# Substitutions in a nanobody against Perkinsus EMC2

The target is ER membrane protein complex subunit 2 (EMC2) from Perkinsus, possibly a single domain of it: MAPTDGHRRGTTAAVDSLLKAAEEAFSKCNWESAVFFSELAVALQPSDSKARESHCRALFACGEYLRVINEYKSLGGNGKANTQLMGDLVLRAQLLTLKEEMPNFTPTSSTEWLVKGLLARHKQDGKAASQAFLESWRLNPLNIEAQRAACHAVGGFYGATSAEAVELLRSSIASMSFDPSLEFLRKM

The starting binder is a 121-residue nanobody: EVQLLESGGGLVQPGGSLRLSCAASGFTFDDGVSYWVRQAPGKGPEWVSTILELVDPTYYADSVKGRFTISRDNSKNTLYLQMNSLRAEDTAVYYCAKVDYISYTSPITYRGQGTLVTVSS

The two are predicted to dock like this:
Amino acid sequence: MAPTDGHRRGTTAAVDSLLKAAEEAFSKCNWESAVFFSELAVALQPSDSKARESHCRALFACGEYLRVINEYKSLGGNGKANTQLMGDLVLRAQLLTLKEEMPNFTPTSSTEWLVKGLLARHKQDGKAASQAFLESWRLNPLNIEAQRAACHAVGGFYGATSAEAVELLRSSIASMSFDPSLEFLRKM
Amino acid sequence: EVQLLESGGGLVQPGGSLRLSCAASGFTFDDGVSYWVRQAPGKGPEWVSTILELVDPTYYADSVKGRFTISRDNSKNTLYLQMNSLRAEDTAVYYCAKVDYISYTSPITYRGQGTLVTVSS
């Protein structure tokens, strides 16, 4: 039975308010509140792709990798409300929950390098983490998460204001400058 | 009861091909991670290949990349490993495995009993 126009407009407004609250909580690193608000938004409109995406982002930030996978599966992983970002998060979650079953896999994508960096950071291997995050960022310069991870890892290992850290980050940005779609990075 | 049964091993000459099968009962190959591991005589286990179902990528150990292909047929609930250009160092017992994410906070890994592949002239 389809909802009435009044019900649909009220539900959409409620979902929008919840997603705004989820984003605000997420920006303050309040992952549990971000999960709470985004989960309510999904409950009100399970097919809303923005709500499901917000929920998966918040769950991933909380380390709830099995829930990320299960959220993706809940409406069939074949594309109703699932987004490309949700697929990326599921790939990360699956790789992060693998035990040492794939100890020497060779990353080929930005997402796979990001996961390598996260695993290296967990093992407190700052050099390996820095190298992996920089490669993740190089393969997808528009990925703000990879950029932030690389900057934090390099700064933490080499010293945030060290000449080595600055030169490593500067050279990475310069290696991106041959791609016309990346001209905006040269002006940052 | 969850069971995995490997088959398709045997004796083959170098340069030859084999296709290993892994039939599943008690679950399906449609919601997680499946992989092959091998163990050569006198050596420890070695990861060979992995397939992720939900988001499509496949992964291979460097020693088999370009020669082996992992695949799955969900209508037959069967995982496959196509092995081409076989070499003597591929001689091993091959095991299939499935990581199950359902019902638990920690993943559970199921493994079969293995099938022997011998590459010898």

The site combines helical residues and an adjoining loop. The target's Leu66, Ile69, Val90, Leu91, Leu95, Leu98 and Met102 offer hydrophobic surface, while its Arg67, Asn70, Lys73, Gln94, Thr97, Glu101 and Glu112 offer polar groups. Numbering is sequential along each chain and follows no antibody scheme.

All structures and binding effects here are predictions, and experiments could disagree. Each mutant is built on and compared with the best design so far, the incumbent. The starting nanobody has no reliable placement on the target.

## T50I, L52N and Y101V

What happens with T50I and L52N in CDR2 and Y101V in CDR3? The mutant ranks lower. Neither it nor the starting design docks convincingly, so contacts cannot explain the difference.

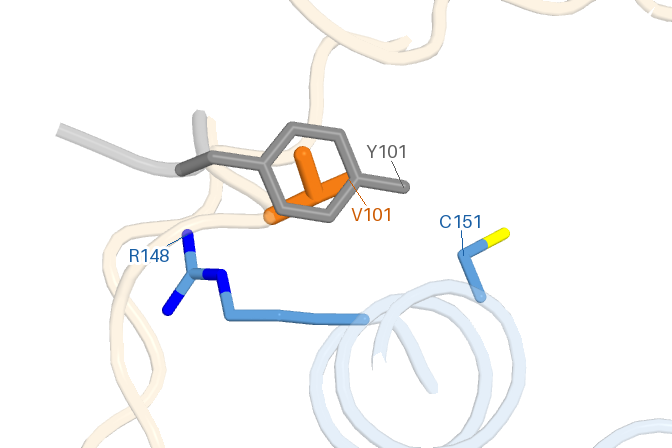
Y101V near target Arg148 and Cys151, with the old binder laid onto the new pose (old side chain gray, new orange, target blue). The close-ups each come from a single predicted structure, whose polar contacts are dashed; the discussion ignores those that don't recur across predictions.

## T58I

How does isoleucine compare with CDR2's Thr58? It is predicted to be beneficial, and T58I is carried forward. The nanobody now has a definable pose, yet Ile58 makes no consistent target contact. Any benefit from trading a hydroxyl for hydrocarbon is presumably indirect.

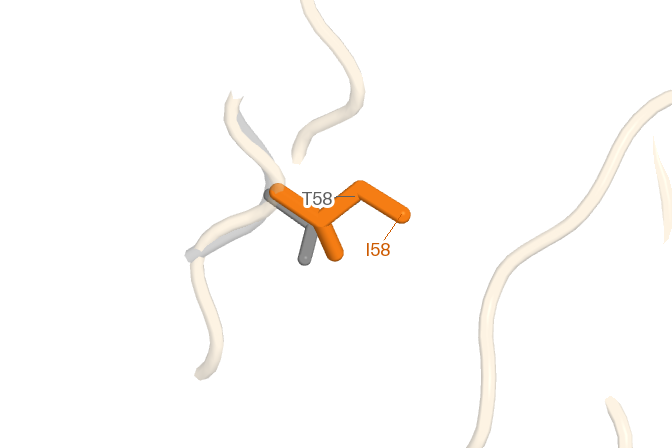
T58I, with no target residue close enough to draw.

## P57W and Y104D

What do P57W in CDR2 and Y104D in CDR3 do together? Predicted binding is stronger, making this the incumbent.

Binder Tyr104 rests against target Arg67 and Asn70. Asp104 keeps the first contact and hydrogen bonds to Asn70, and its negative charge plausibly suits the arginine. Binder position 57 merely switches from grazing target Leu91 to grazing Glu112, while the binder's Leu54 and Val55 lose some packing. Neither substitution can be credited alone.

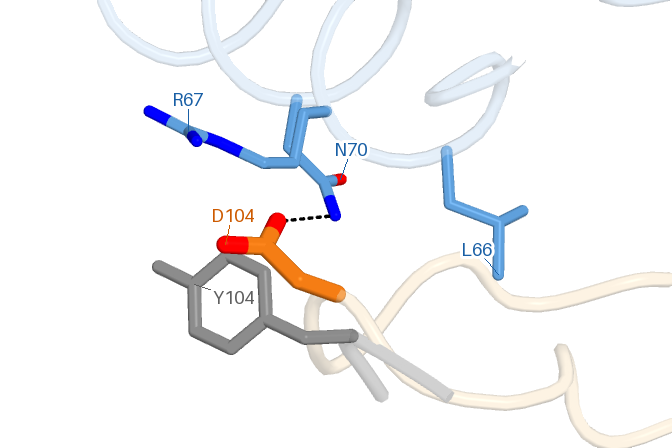
Y104D beside target Leu66, Arg67 and Asn70.

## S34A and D104Y

What if tyrosine returns to position 104, alongside S34A in CDR1? The result is a large predicted loss. The pose becomes uncertain, with Asp104 no longer there to engage target Arg67 and Asn70. An earlier design docks with Tyr104, however, so binder Ser34 may also matter despite having no regular target contact.

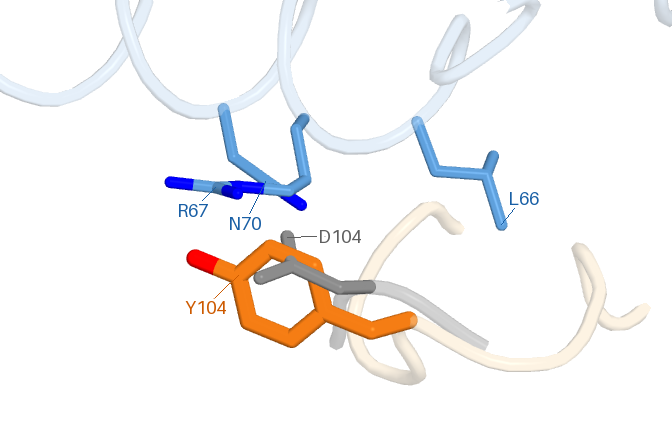
D104Y with target Leu66, Arg67 and Asn70.

## D31S

How does serine fare in place of CDR1's Asp31? Predicted binding is far weaker. Asp31 forms a salt bridge with target Lys73, which neutral serine cannot reproduce, and the mutant has no dependable pose. This lone substitution suggests that the charge pair helps anchor the nanobody.

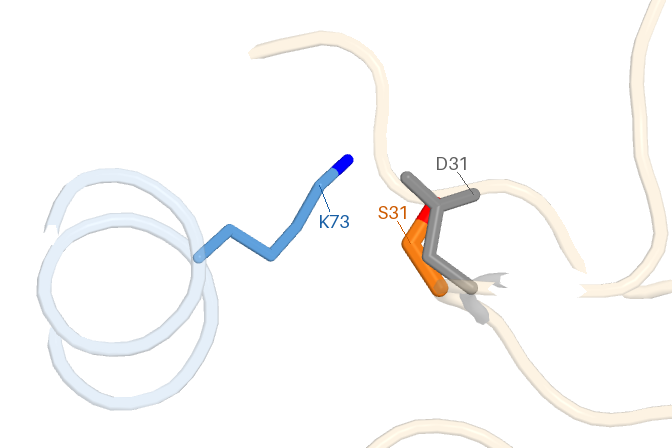
D31S next to target Lys73.

## V33K, W57Q and T105S

What follows from V33K, W57Q and T105S, one in each CDR? The mutant ranks far lower and cannot be placed reliably. Binder Val33 sits against target Leu98, whereas Trp57 and Thr105 only brush the target. Putting a charge against leucine is a likely problem, though that effect is not isolated.

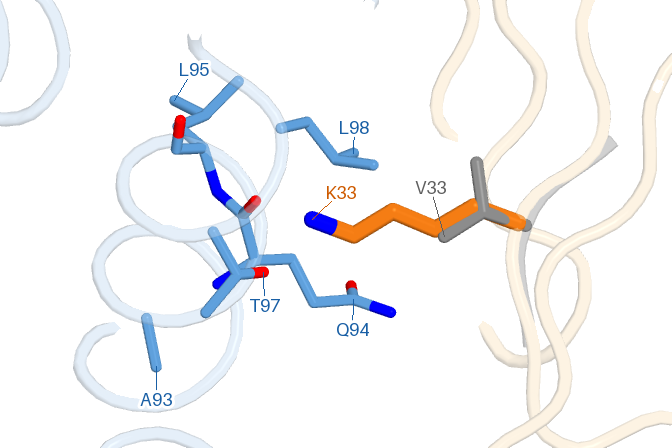
V33K laid onto the earlier design's pose, near target Gln94, Leu95 and Leu98.

## L54F

What does an aromatic ring do at CDR2 position 54? The modelled interaction gets weaker. Both leucine and phenylalanine touch target Lys73, but the surroundings shift: binder Glu53 gains packing against that lysine, Asp31 loses it, and Val55 leaves target Val90. Despite new contacts elsewhere, the bulkier ring may unsettle its neighbours.

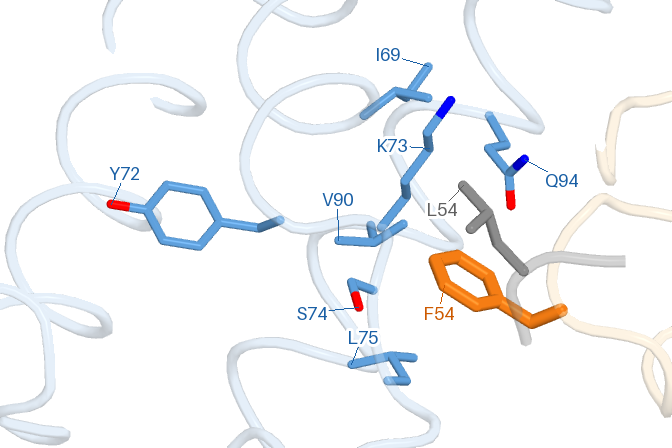
L54F among target Tyr72, Lys73 and Val90.

## V55I, Y59F and D104E

How do the conservative substitutions V55I and Y59F in CDR2 and D104E in CDR3 fare? Together they are predicted to be strongly deleterious.

Lacking a hydroxyl, binder Phe59 loses the hydrogen bond to target Glu112 and lies against Met102, Phe105 and Val115. The longer Glu104 gives up packing with target Arg67 and the bond to Asn70, while binder position 55 moves from target Val90 to Leu91. The missing hydrogen bonds may account for part of the loss.

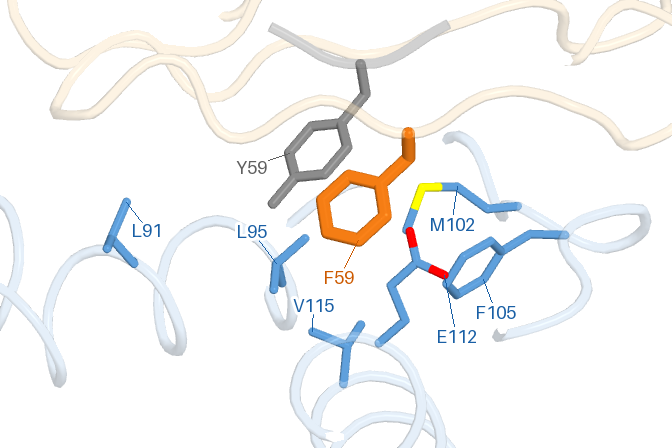
Y59F with target Leu95, Met102, Phe105, Glu112 and Val115.

## Y101W

How does tryptophan compare with CDR3's Tyr101? It ranks much lower. Tyr101 nestles against target Leu66 and Ile69, and the mutant has no trustworthy pose. The larger double ring may not fit that space.

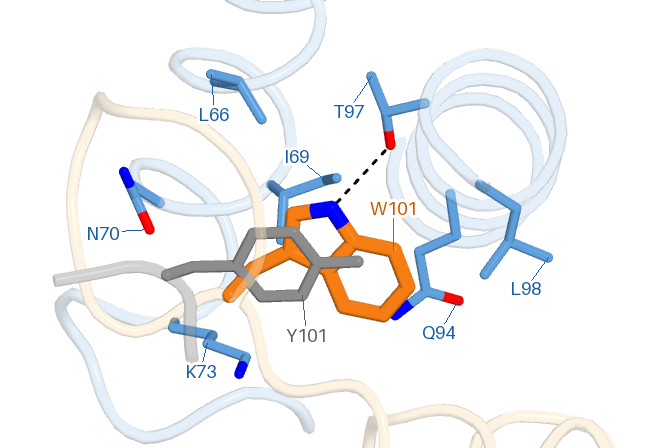
Y101W near target Leu66, Ile69, Gln94 and Thr97.

## Y101R

And arginine at the same position? This too brings a large predicted loss, with the placement unresolved. A flexible, charged chain is probably a poor substitute for a ring against the target's hydrophobic Leu66 and Ile69.

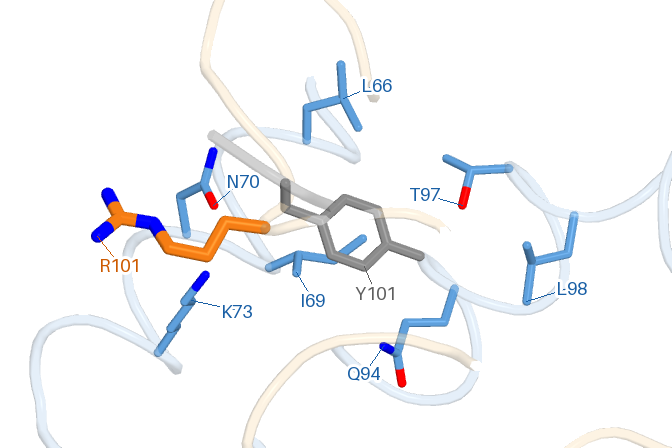
Y101R laid onto the earlier design's pose, near target Leu66, Ile69 and Lys73.

## Y35F, V55P and P107L

What comes of Y35F in CDR1, V55P in CDR2 and P107L in CDR3? Predicted binding is much weaker, and no clear pose emerges. The original residues touch target Glu101, Val90 and Leu66, respectively. Adding one proline and removing another could reshape two loops, but the lost hydroxyl might contribute too.

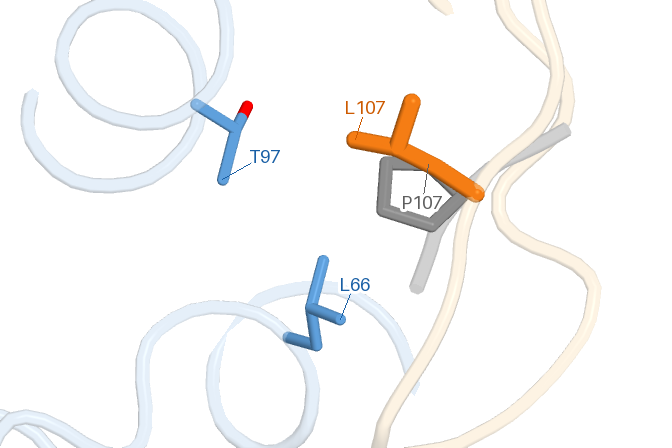
P107L beside target Leu66 and Thr97.

## Y59K, Y101F and T105S

What is the effect of Y59K in CDR2 with Y101F and T105S in CDR3? The combination is predicted to be deleterious.

Binder Lys59 forms a salt bridge with target Glu112 but abandons tyrosine's packing against Leu95 and Met102. Phe101 keeps target Leu66 and Ile69 and adds Gln94 and Thr97, while Ser105 makes no lasting contact. Binder Tyr35 and Trp47 both leave target Glu101. The new contacts apparently fail to repay the lost packing.

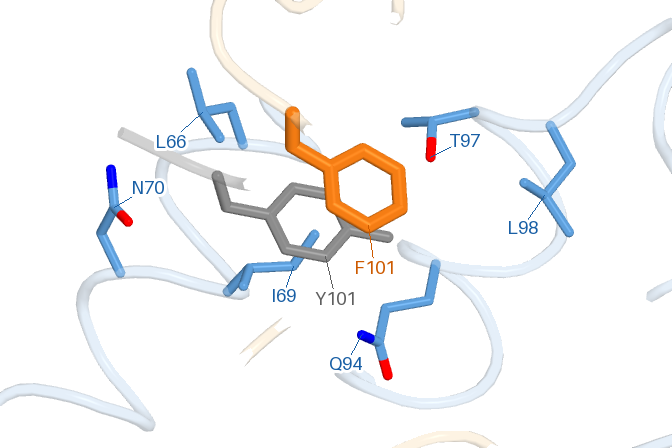
Y101F with target Leu66, Ile69, Gln94 and Thr97.

## P107Y

What happens when CDR3's Pro107 becomes tyrosine? The modelled interaction gets stronger, and P107Y joins the incumbent.

Proline touches only target Leu66. Tyrosine keeps that contact, reaches Leu98 and Glu101, and hydrogen bonds to Glu101 and the Thr97 backbone. Binder Asp104 also gains a salt bridge with target Arg67. A hydroxyl-tipped ring seems well suited to this partly greasy, partly polar patch.

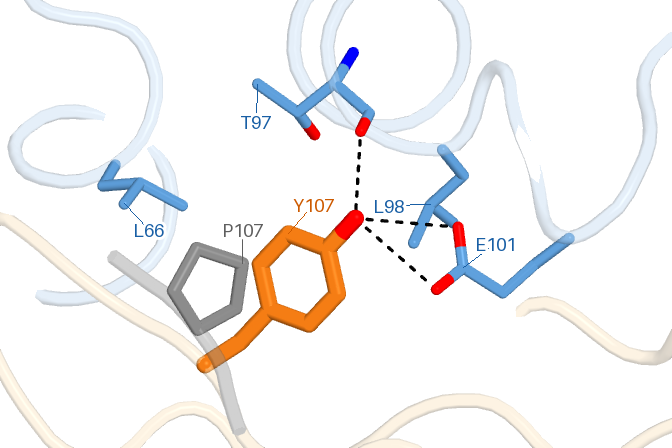
P107Y among target Leu66, Thr97, Leu98 and Glu101.

## W57K, V99I and I102P

Where do W57K in CDR2 and V99I and I102P in CDR3 lead? To a predicted gain, so all three are kept.

Binder Lys57 lies against target Leu91, which tryptophan only skims. Ile99, like valine, contacts target Leu98, and position 102 has no persistent contact either way. Binder Gly32 gains a backbone hydrogen bond to target Gln94, although Asp100 loses a salt bridge with target Lys73. The loops may seat better overall, but individual contributions are unknown.

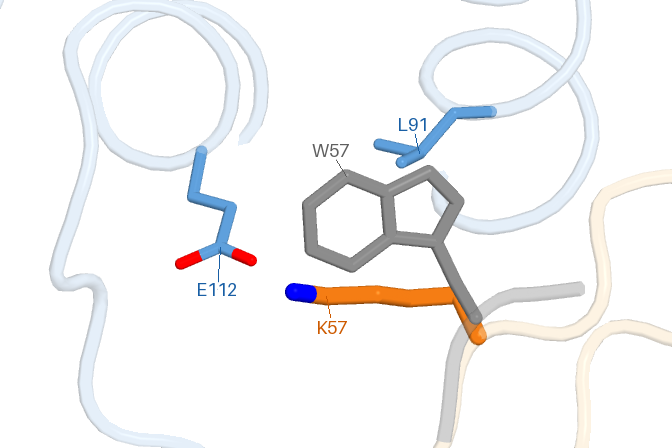
W57K near target Leu91 and Glu112.

## Y35R and L52H

How do Y35R in CDR1 and L52H in CDR2 perform? The mutant ranks far below the incumbent. Binder Arg35 forms a salt bridge with target Glu101 but loses tyrosine's contact with Leu98. His52 retains packing with target Leu91 and Leu95 and hydrogen bonds to Gln94, which loses its bond to binder Gly32. Burying polar groups among leucines may cost more than the new bonds return.

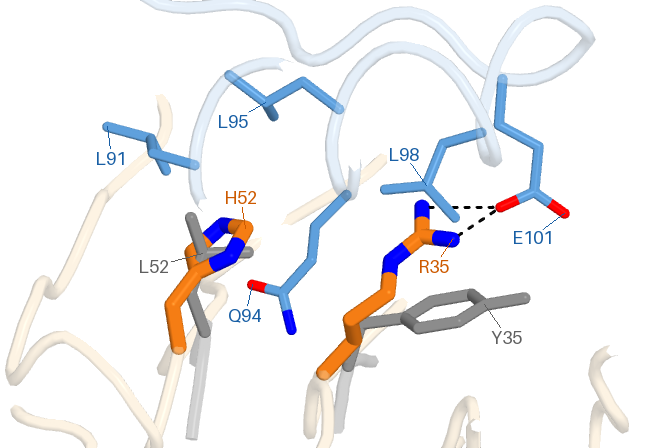
L52H and Y35R with target Leu91, Gln94, Leu95, Leu98 and Glu101.

## V33H

What does histidine do in place of CDR1's Val33? It is predicted to be neutral, and the incumbent stays. His33 keeps target Leu98 but not Gln94. Binder Tyr101 and Tyr107 gain contacts while Tyr35 and Leu52 lose some, changes that may roughly cancel.

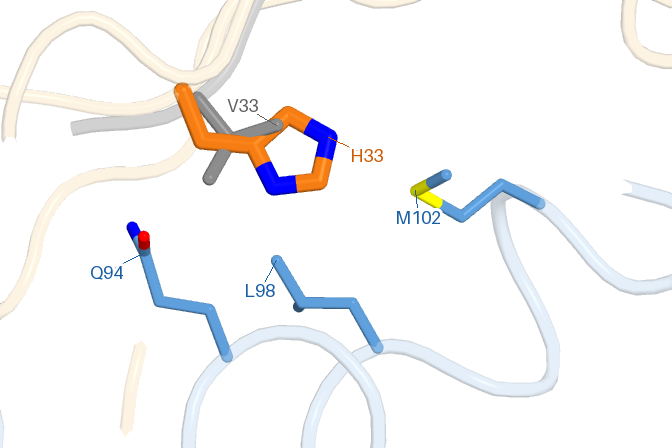
V33H beside target Gln94, Leu98 and Met102.

## V55Y and Y101V

What about V55Y in CDR2 with Y101V in CDR3? Predicted binding is weaker. Binder Tyr55 preserves valine's packing and adds a hydrogen bond to the backbone of target Gly87. Val101, however, retains only target Leu66, losing Ile69, Gln94 and the bonds to Lys73 and Thr97. That shrunken footprint is a plausible cause, though untested alone.

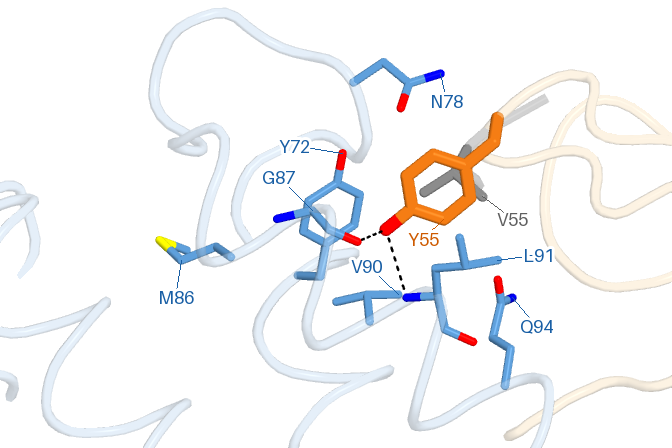
V55Y near target Gly87, Val90 and Leu91.

## L52Y and Y101D

How does L52Y in CDR2 combine with Y101D in CDR3? The modelled interaction gets far weaker, leaving no credible pose. Tyrosine may crowd the space Leu52 fills against target Leu91, Gln94 and Leu95, while aspartate offers a charge to target Leu66 and Ile69. Either could be responsible.

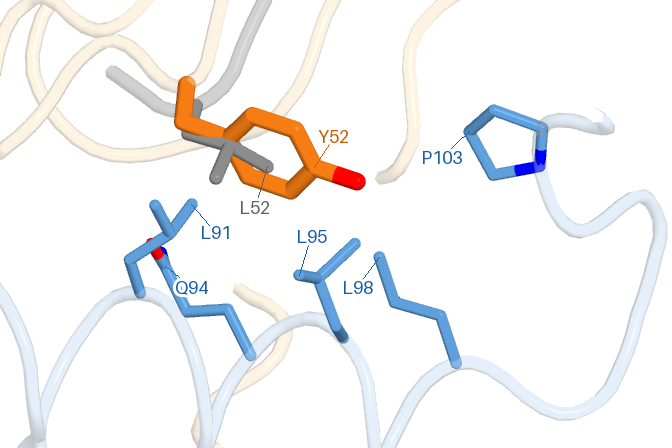
L52Y with target Leu91, Gln94, Leu95 and Leu98.

## The resulting design and the target's preferences

The best design overall is: EVQLLESGGGLVQPGGSLRLSCAASGFTFDDGVSYWVRQAPGKGPEWVSTILELVDKIYYADSVKGRFTISRDNSKNTLYLQMNSLRAEDTAVYYCAKIDYPSDTSYITYRGQGTLVTVSS

Relative to the start, it carries P57K (by way of tryptophan), T58I, V99I, I102P, Y104D and P107Y. It ranks far higher than the starting nanobody, and its interface is predicted with confidence.

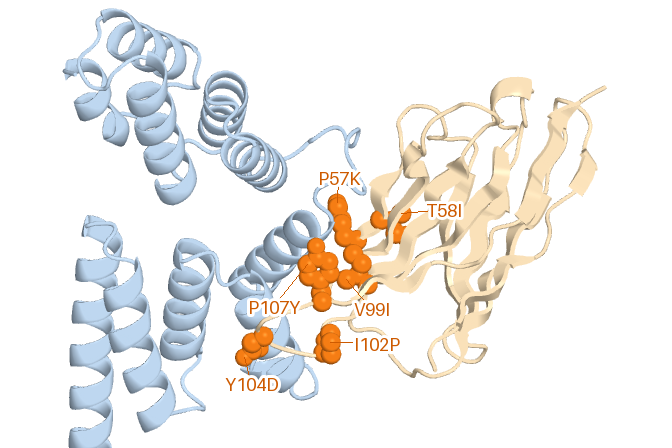
The final complex, with the target pale blue, the binder pale orange and side chains that differ from the start as orange spheres.

The predictions favor a hydrophobic centre with closely fitted side chains. The binder's aliphatic Leu52, Leu54 and Val55 cover the region around target Val90 and Leu91, while Val33, Tyr35 and Ile99 gather around target Leu98. Position 33 also tolerates histidine. Framework Trp47 extends the packing to target Met102 and Phe105.

Tyrosine is favored where packing and hydrogen bonding meet. Binder Tyr59 bonds to target Glu112, and Tyr101 and Tyr107 both touch target Leu66 and bond to Thr97. Every mutant replacing Tyr101 ranks lower. The predictions also favor aspartates at binder positions 31, facing target Lys73, and 104, facing target Arg67 and Asn70. Binder Ile58 is favored without an evident contact.

They argue against removing those aspartates, enlarging positions 54 or 101, or putting a charge at 101. More tentatively, since the evidence comes from combined substitutions, they discourage trading packing against the target's leucines for an extra salt bridge or hydrogen bond.